Editing a minibinder against the bacterial glutathione transferase FosA

Target sequence: MTRVRGLNHVTLAVADVDRAVAFYRDLLGFRLRALWPEGAYLEAGPLWLCLSHDPAAAGQTRADYTHIAFDVAAEAFDELASQVAQAAPIWRENRSEGKSLYVLDPDGHKIELHDGSLESRLAAYRRDPCKGVTVFD

Starting binder: RRFRLARELYRRYIRAYRSDEGIEELEEWLEEVEEELGNSEDEDDRESYRVYRILIRRLIARKRRRQ

Backbone model:
Amino acid sequence: MTRVRGLNHVTLAVADVDRAVAFYRDLLGFRLRALWPEGAYLEAGPLWLCLSHDPAAAGQTRADYTHIAFDVAAEAFDELASQVAQAAPIWRENRSEGKSLYVLDPDGHKIELHDGSLESRLAAYRRDPCKGVTVFD
Amino acid sequence: RRFRLARELYRRYIRAYRSDEGIEELEEWLEEVEEELGNSEDEDDRESYRVYRILIRRLIARKRRRQ
Repeated sequence: MTRVRGLNHVTLAVADVDRAVAFYRDLLGFRLRALWPEGAYLEAGPLWLCLSHDPAAAGQTRADYTHIAFDVAAEAFDELASQVAQAAPIWRENRSEGKSLYVLDPDGHKIELHDGSLESRLAAYRRDPCKGVTVFD
Repeated sequence: RRFRLARELYRRYIRAYRSDEGIEELEEWLEEVEEELGNSEDEDDRESYRVYRILIRRLIARKRRRQ
């Protein structure tokens, strides 16, 4: 069929590539696949993450809710979240179904660690129809 | 496993990145990393030491440019 098939990659502008590599590889568990002075490629399962040096990224904090959520296995979530919460600022409390941790990366990008899925979220709405969410199958 | 060492290296790197720690301390750490590369049998650990060898060298170079 002629359609978008999924997320190919995400690019984040970073003021310091090495600092961002350390964060994503060694705190969040991404695998580093390429490194050069102005950027890096990392992966987490099927996800391809690009880091691109941009001096304009320094000190930027986004005002809105826009963020990227990374998938974490349910059995690994509590340990990972504990380690990350000690090392990164939290920008939001979780108020949604599933376990989540909301942190800023070193360049101020809003990220989420989440152990749930779209299906678990929709199942929760089906169990509580008074929330007024229309679910499509 | 790989993530335990990686997180230890991360915390040490970020402390050095944020601090006024001297180039001598970073050079000592670099020597430790080179020794661990030569002695480590775990491929995940070796990969982490290879990455940090690069990151530490580049941090040293950055600090030298500010002296």

None of these binders has been made or tested; every structure and binding effect is a prediction.

Design 1 takes the starting binder as its parent. Binder Ala6 rests against target Asp26, and binder Leu55 against target Asp18. Would Ala6→Tyr/Leu55→Asn be expected to outcompete the parent?

Result: No, it would plausibly lose. The binder docks differently, with Tyr6 against target Thr61, Ile90, Trp91 and Leu104, and Asn55 against target Pro89. Both hydrogen-bond to the target's Ile90 backbone. The original fit may suffer from bulk at 6, polarity at 55, or both.

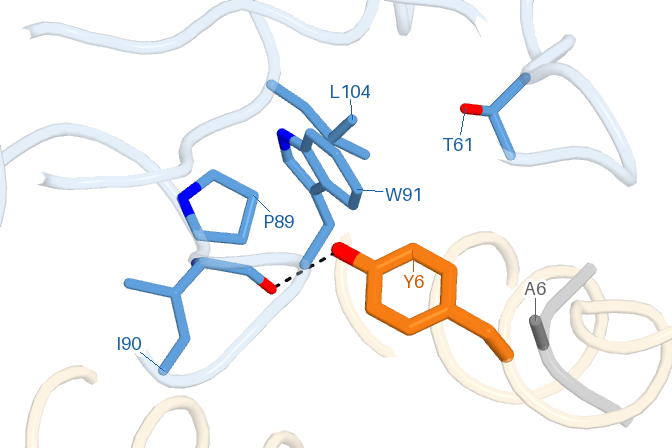
Ala6→Tyr near target Thr61, Ile90, Trp91 and Leu104, with the old binder overlaid on the new pose (old side chain gray, new orange, target residues blue). Only one of the repeated predictions is pictured each time, with dashes for its possible hydrogen bonds; only those that persist from model to model count as bonds in the text.

In design 2, does Tyr13→Asn/Ser48→Trp tighten or loosen the modelled complex? The parent's Tyr13 grazes target Asp18 and Ala22, and its Ser48 hydrogen-bonds to target Arg25.

Result: It loosens it greatly, leaving no reliable placement. Tryptophan may be too large to replace the small serine.

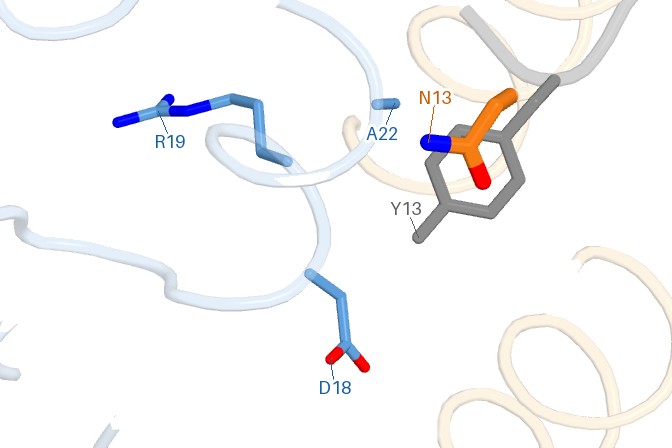
Tyr13→Asn with target Asp18, Arg19 and Ala22.

Design 3 pairs Tyr13 with binder Asp44, which has no stable target contact. Which way does predicted affinity move with Tyr13→Ser/Asp44→Glu?

Result: Sharply downward, with the docking uncertain. Since the edit at 44 is conservative, the lost ring at 13 is the likelier cause, despite its light contact.

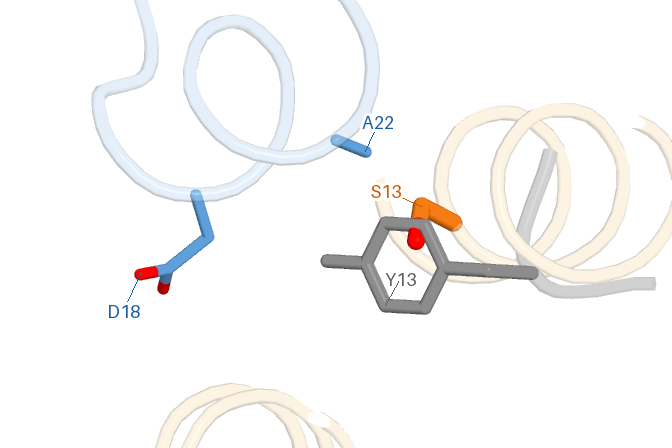
Tyr13→Ser with target Asp18 and Ala22.

Design 4 changes Ser48, the partner of target Arg25, and binder Tyr17, which lies against target Asp16 and Arg19 and hydrogen-bonds to Asp16. Is Tyr17→Phe/Ser48→Ile predicted to bind more tightly than the parent?

Result: No, far less tightly, and no dependable pose emerges. Both edits remove a hydroxyl, and isoleucine may also crowd target Arg25.

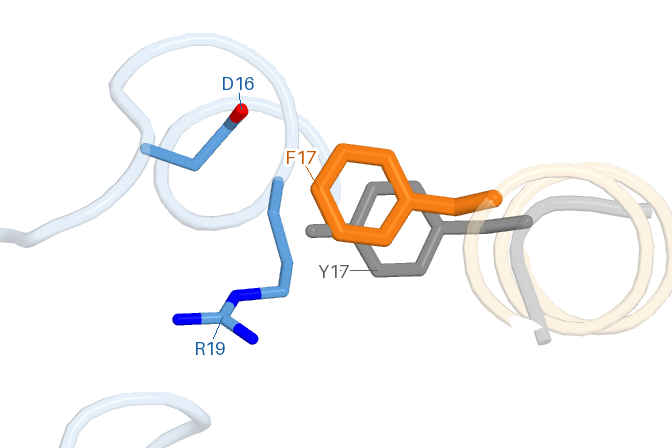
Tyr17→Phe with target Asp16 and Arg19.

Design 5 alters the lightly touching Tyr13 and binder Glu47, which forms a salt bridge with target Arg25. Is Tyr13→Lys/Glu47→Trp predicted to strengthen or weaken binding?

Result: To weaken it greatly, with no clear placement. Tryptophan cannot supply the charge that pairs with Arg25, though the missing tyrosine may matter too.

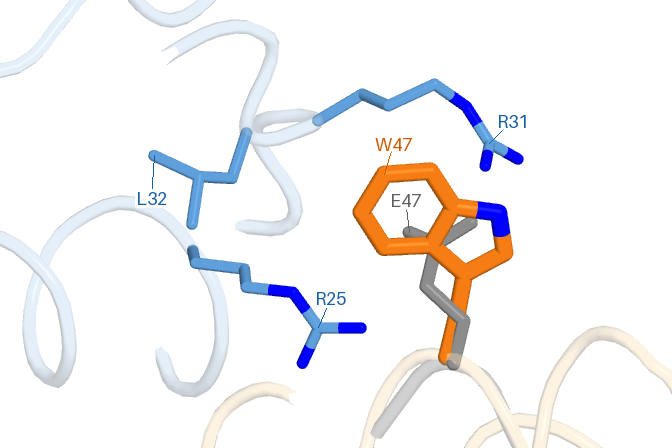
Glu47→Trp, overlaid on the parent's pose, with target Arg25, Arg31 and Leu32.

For design 6, would Ile14→Leu/Arg58→Trp be expected to outcompete the parent? Binder Ile14 just brushes target Arg19, while binder Arg58 makes a salt bridge with target Asp18.

Result: No, it would plausibly lose. Leu14 has no stable contact, and Trp58 spreads over target Val17, Asp18, Leu35, Trp36 and Pro37. Binder Tyr13 gains a hydrogen bond to target Asp18, and binder Ile54 reaches target Leu35. These gains may not repay the lost charge pair.

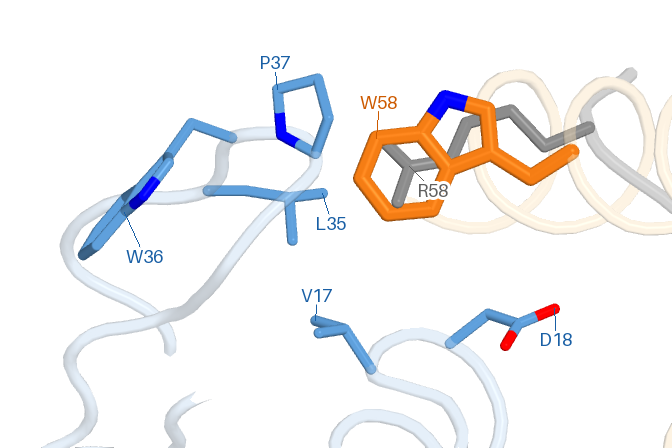
Arg58→Trp with target Val17, Asp18, Leu35, Trp36 and Pro37.

Design 7 involves that same Arg58 and binder Tyr10, which nestles against target Ala22, Phe23 and Leu27. Does Tyr10→His/Arg58→His tighten or loosen the modelled complex?

Result: It loosens it greatly, and the pose becomes uncertain. Histidine is probably too polar for the greasy patch and, being mostly uncharged, a poor partner for target Asp18.

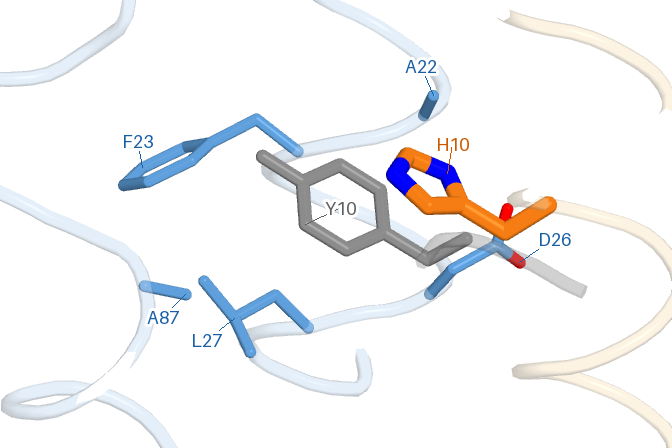
Tyr10→His with target Ala22, Phe23 and Leu27.

In design 8, which way does predicted affinity move with Ala6→Ile/Glu47→Asp? The parent's Ala6 meets target Asp26, and its Glu47 pairs with target Arg25.

Result: Steeply downward, without a trustworthy pose. Isoleucine may not fit where alanine does, and aspartate keeps the charge but may fall short of Arg25.

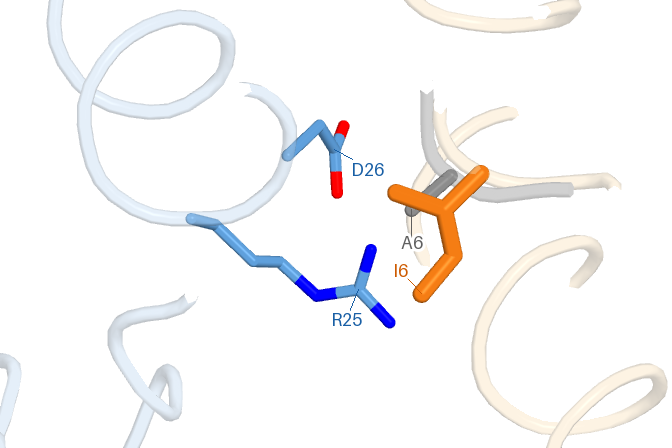
Ala6→Ile with target Arg25 and Asp26.

Design 9 edits binder Arg2, a loop residue with no lasting target contact, and Leu55, which touches target Asp18. Is Arg2→Asp/Leu55→Phe predicted to bind more tightly than the parent?

Result: Yes, more tightly, and it becomes the parent. Phe55 covers target Asp18, Val21 and Ala22. Binder Ile54 gains target Leu35, while binder Val51 loses target Leu32. Asp2 stays off the target, so the ring's wider nonpolar contact is the likelier reason, though the edits are not tested separately.

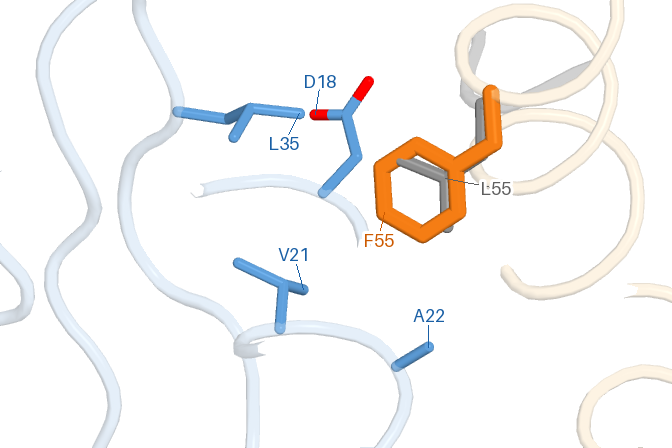
Leu55→Phe with target Asp18, Val21, Ala22 and Leu35.

Design 10 changes binder Arg7, which leans on target Gln83, and Ser48, hydrogen-bonded to target Arg25. Is Arg7→Ser/Ser48→Tyr predicted to strengthen or weaken binding?

Result: To weaken it greatly. Ser7 hydrogen-bonds to target Gln83, and Tyr48 lies on target Arg25 and Asp26. Binder Glu47 trades its salt bridge for a backbone hydrogen bond to Arg25, and binder Phe3 and Ile54 lose target Gly29 and Leu35. The bulky ring may disturb its neighbors.

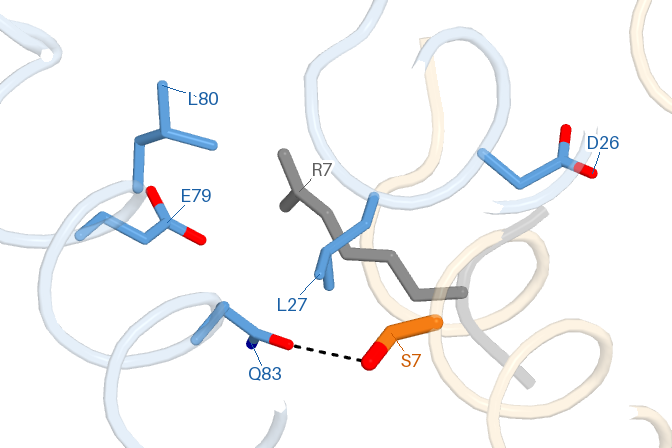
Arg7→Ser with target Leu27, Glu79 and Gln83.

For design 11, would Tyr10→Glu/Val51→Phe be expected to outcompete the parent? Binder Tyr10 sits on the target's patch around Phe23, and binder Val51 against target Arg25.

Result: No, it would plausibly lose by a wide margin, with no settled pose. Burying a charge on nonpolar surface is usually costly, and Phe51 may add crowding.

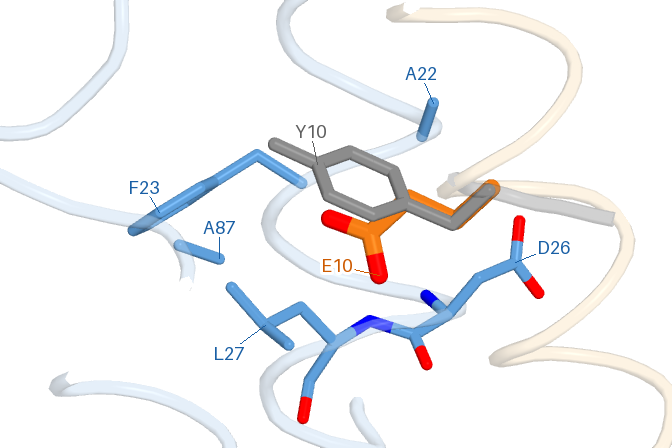
Tyr10→Glu, overlaid on the parent's pose, with target Ala22, Phe23 and Leu27.

Design 12 replaces binder Tyr17, beside target Asp16 and Arg19, and binder Phe55, over target Asp18, Val21 and Ala22. Does Tyr17→Val/Phe55→Pro tighten or loosen the modelled complex?

Result: It loosens it greatly, and the docking is unresolved. Both edits remove a ring, and proline probably disrupts the binder's third helix.

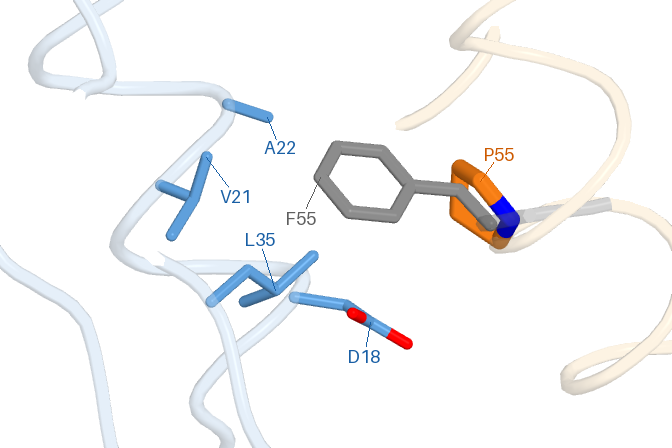
Phe55→Pro with target Asp18, Val21 and Ala22.

In design 13, which way does predicted affinity move with Ser48→Lys/Phe55→Tyr? The parent's Ser48 bonds to target Arg25, and its Phe55 covers target Asp18, Val21 and Ala22.

Result: Far downward. Lys48 makes no lasting contact, perhaps repelled by Arg25. Tyr55 keeps Asp18 and Ala22 but loses Val21, and binder Ile54 loses target Leu35. Small gains along the binder's first helix evidently do not compensate.

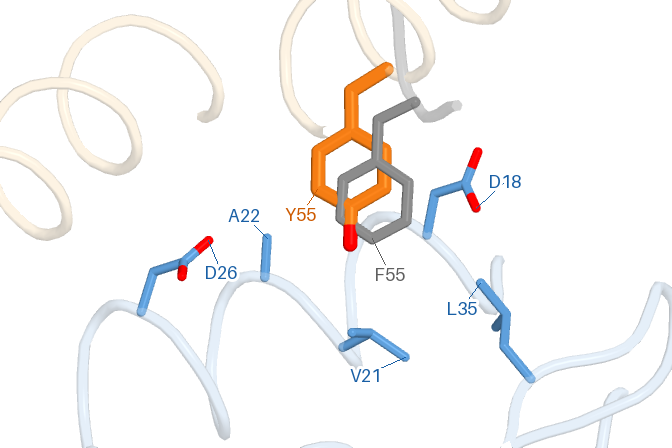
Phe55→Tyr with target Asp18, Val21, Ala22 and Leu35.

Design 14 edits binder Glu47 and Arg58, which form salt bridges with target Arg25 and Asp18, respectively. Is Glu47→Arg/Arg58→Phe predicted to bind more tightly than the parent?

Result: No, far less tightly, with no reliable pose. Neither charge pair can form, and Arg47 would face a like charge.

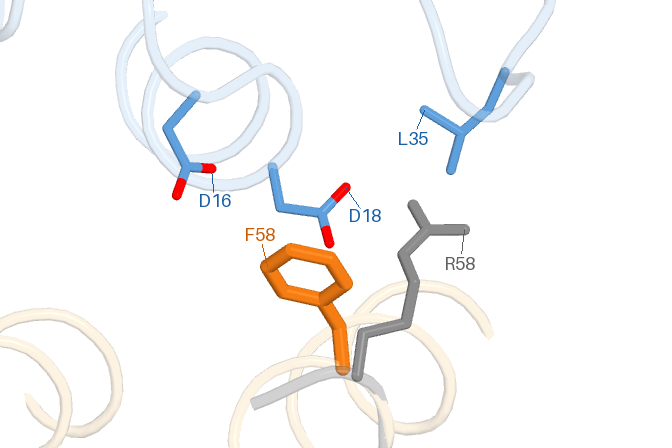
Arg58→Phe, overlaid on the parent's pose, with target Asp16, Asp18 and Leu35.

In design 15, is Arg11→Lys/Arg62→Glu predicted to strengthen or weaken binding? Binder Arg11 hydrogen-bonds to target Gln83, and binder Arg62 forms a salt bridge with target Asp16.

Result: Neither; predicted binding stays about the same, and the parent is kept. Lys11 only skims Gln83, Glu62 has no stable contact, and binder Arg7 gains a salt bridge with target Glu79. The lost bonds may be minor, or the new one may offset them.

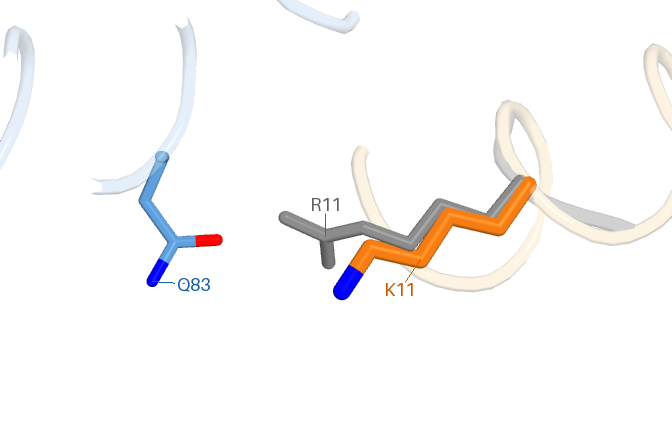
Arg11→Lys with target Gln83.

Design 16 returns to binder Arg7, against target Gln83, and binder Tyr17, which hydrogen-bonds to target Asp16 and touches target Arg19. Would Arg7→Leu/Tyr17→Leu be expected to outcompete the parent?

Result: Yes, plausibly it would, and it becomes the parent. Leu7 meets target Leu27, Leu17 keeps Arg19, and binder Tyr13 settles onto target Asp18 and Ala22. The hydrogen bonds from binder positions 11 and 17 disappear. Better nonpolar contact probably outweighs them, though neither edit can be credited alone.

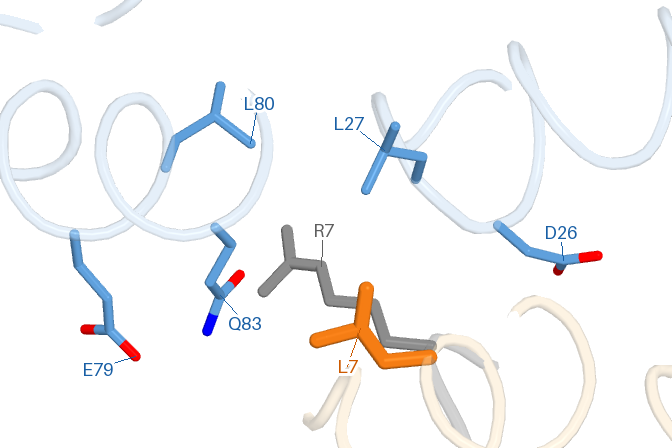
Arg7→Leu with target Asp26, Leu27, Leu80 and Gln83.

In design 17, does Glu47→His/Phe55→Tyr tighten or loosen the modelled complex? The parent's Glu47 pairs with target Arg25, and its Phe55 rests on target Asp18, Val21 and Ala22.

Result: It loosens it greatly. His47 only brushes Arg25, Tyr55 keeps the phenylalanine's contacts, and binder Tyr13 loses target Asp18. The broken salt bridge is a likely cause, but Tyr55, also present in design 13, may share the blame.

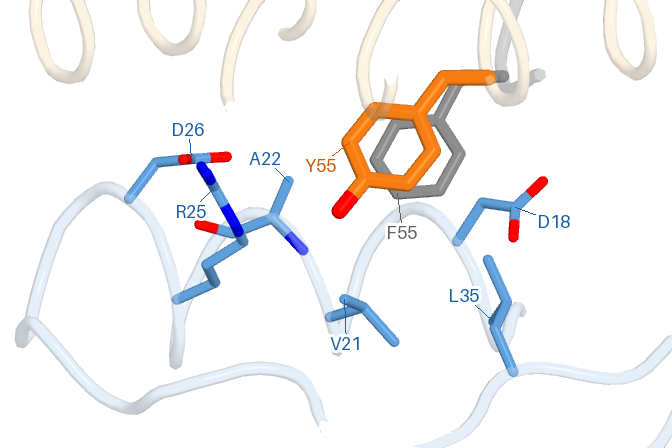
Phe55→Tyr with target Asp18, Val21, Ala22 and Arg25.

Design 18 alters binder Tyr10, on target Ala22, Phe23 and Leu27, and binder Trp29, which has no steady hold on the target. Which way does predicted affinity move with Tyr10→Phe/Trp29→Phe?

Result: It stays roughly put, and the parent is kept. Phe10 holds the same patch and Phe29 remains off the target, although binder Tyr13 loses its contacts. The ring at 10 seems to matter more than the hydroxyl.

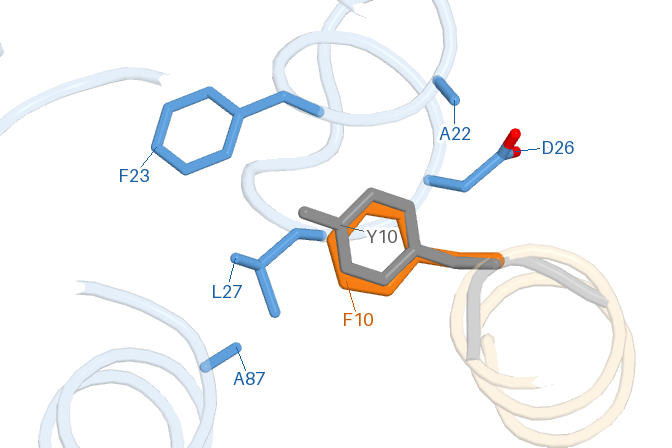
Tyr10→Phe with target Ala22, Phe23 and Leu27.

The best overall is design 16, carrying Arg2→Asp/Arg7→Leu/Tyr17→Leu/Leu55→Phe. Its interface is modelled with confidence, and it is predicted to bind far better than the starting binder.

Final binder: RDFRLALELYRRYIRALRSDEGIEELEEWLEEVEEELGNSEDEDDRESYRVYRIFIRRLIARKRRRQ

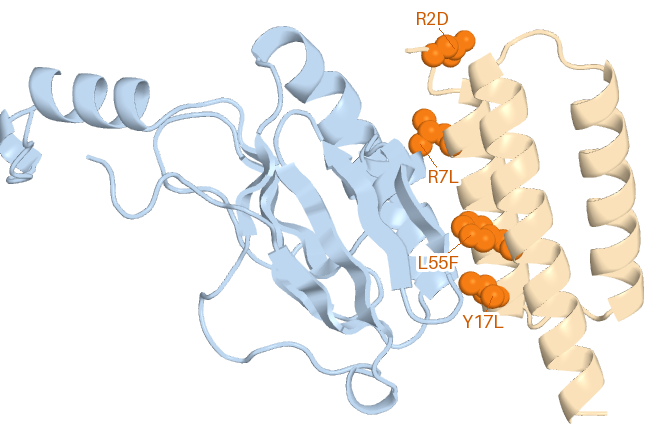
The final complex, with the target pale blue, the binder pale orange and side chains that differ from the start as orange spheres.

The predictions favor nonpolar cover on the target helix running from Asp18 to Leu27, supplied by the binder's first and third helices. That means a tyrosine or phenylalanine at binder position 10 for target Ala22, Phe23 and Leu27, and phenylalanine at 55 for target Asp18, Val21 and Ala22. Leucines at 7 and 17, against target Leu27 and Arg19, do well together, and Tyr13 appears worth keeping.

Around this cover, the models favor matched polar partners: binder Glu47 and Ser48 for target Arg25, binder Arg58 for target Asp18, and the untested binder Tyr52 for target Asp26. The bonds to target Asp16 and Gln83 look more expendable.

Since every edit came in a pair, the warnings are inferences. The predictions argue against bulk at binder positions 6, 48 and 51, histidine or glutamate at 10, asparagine, proline or tyrosine at 55, positive charge facing target Arg25, and giving up the salt bridges at 47 and 58.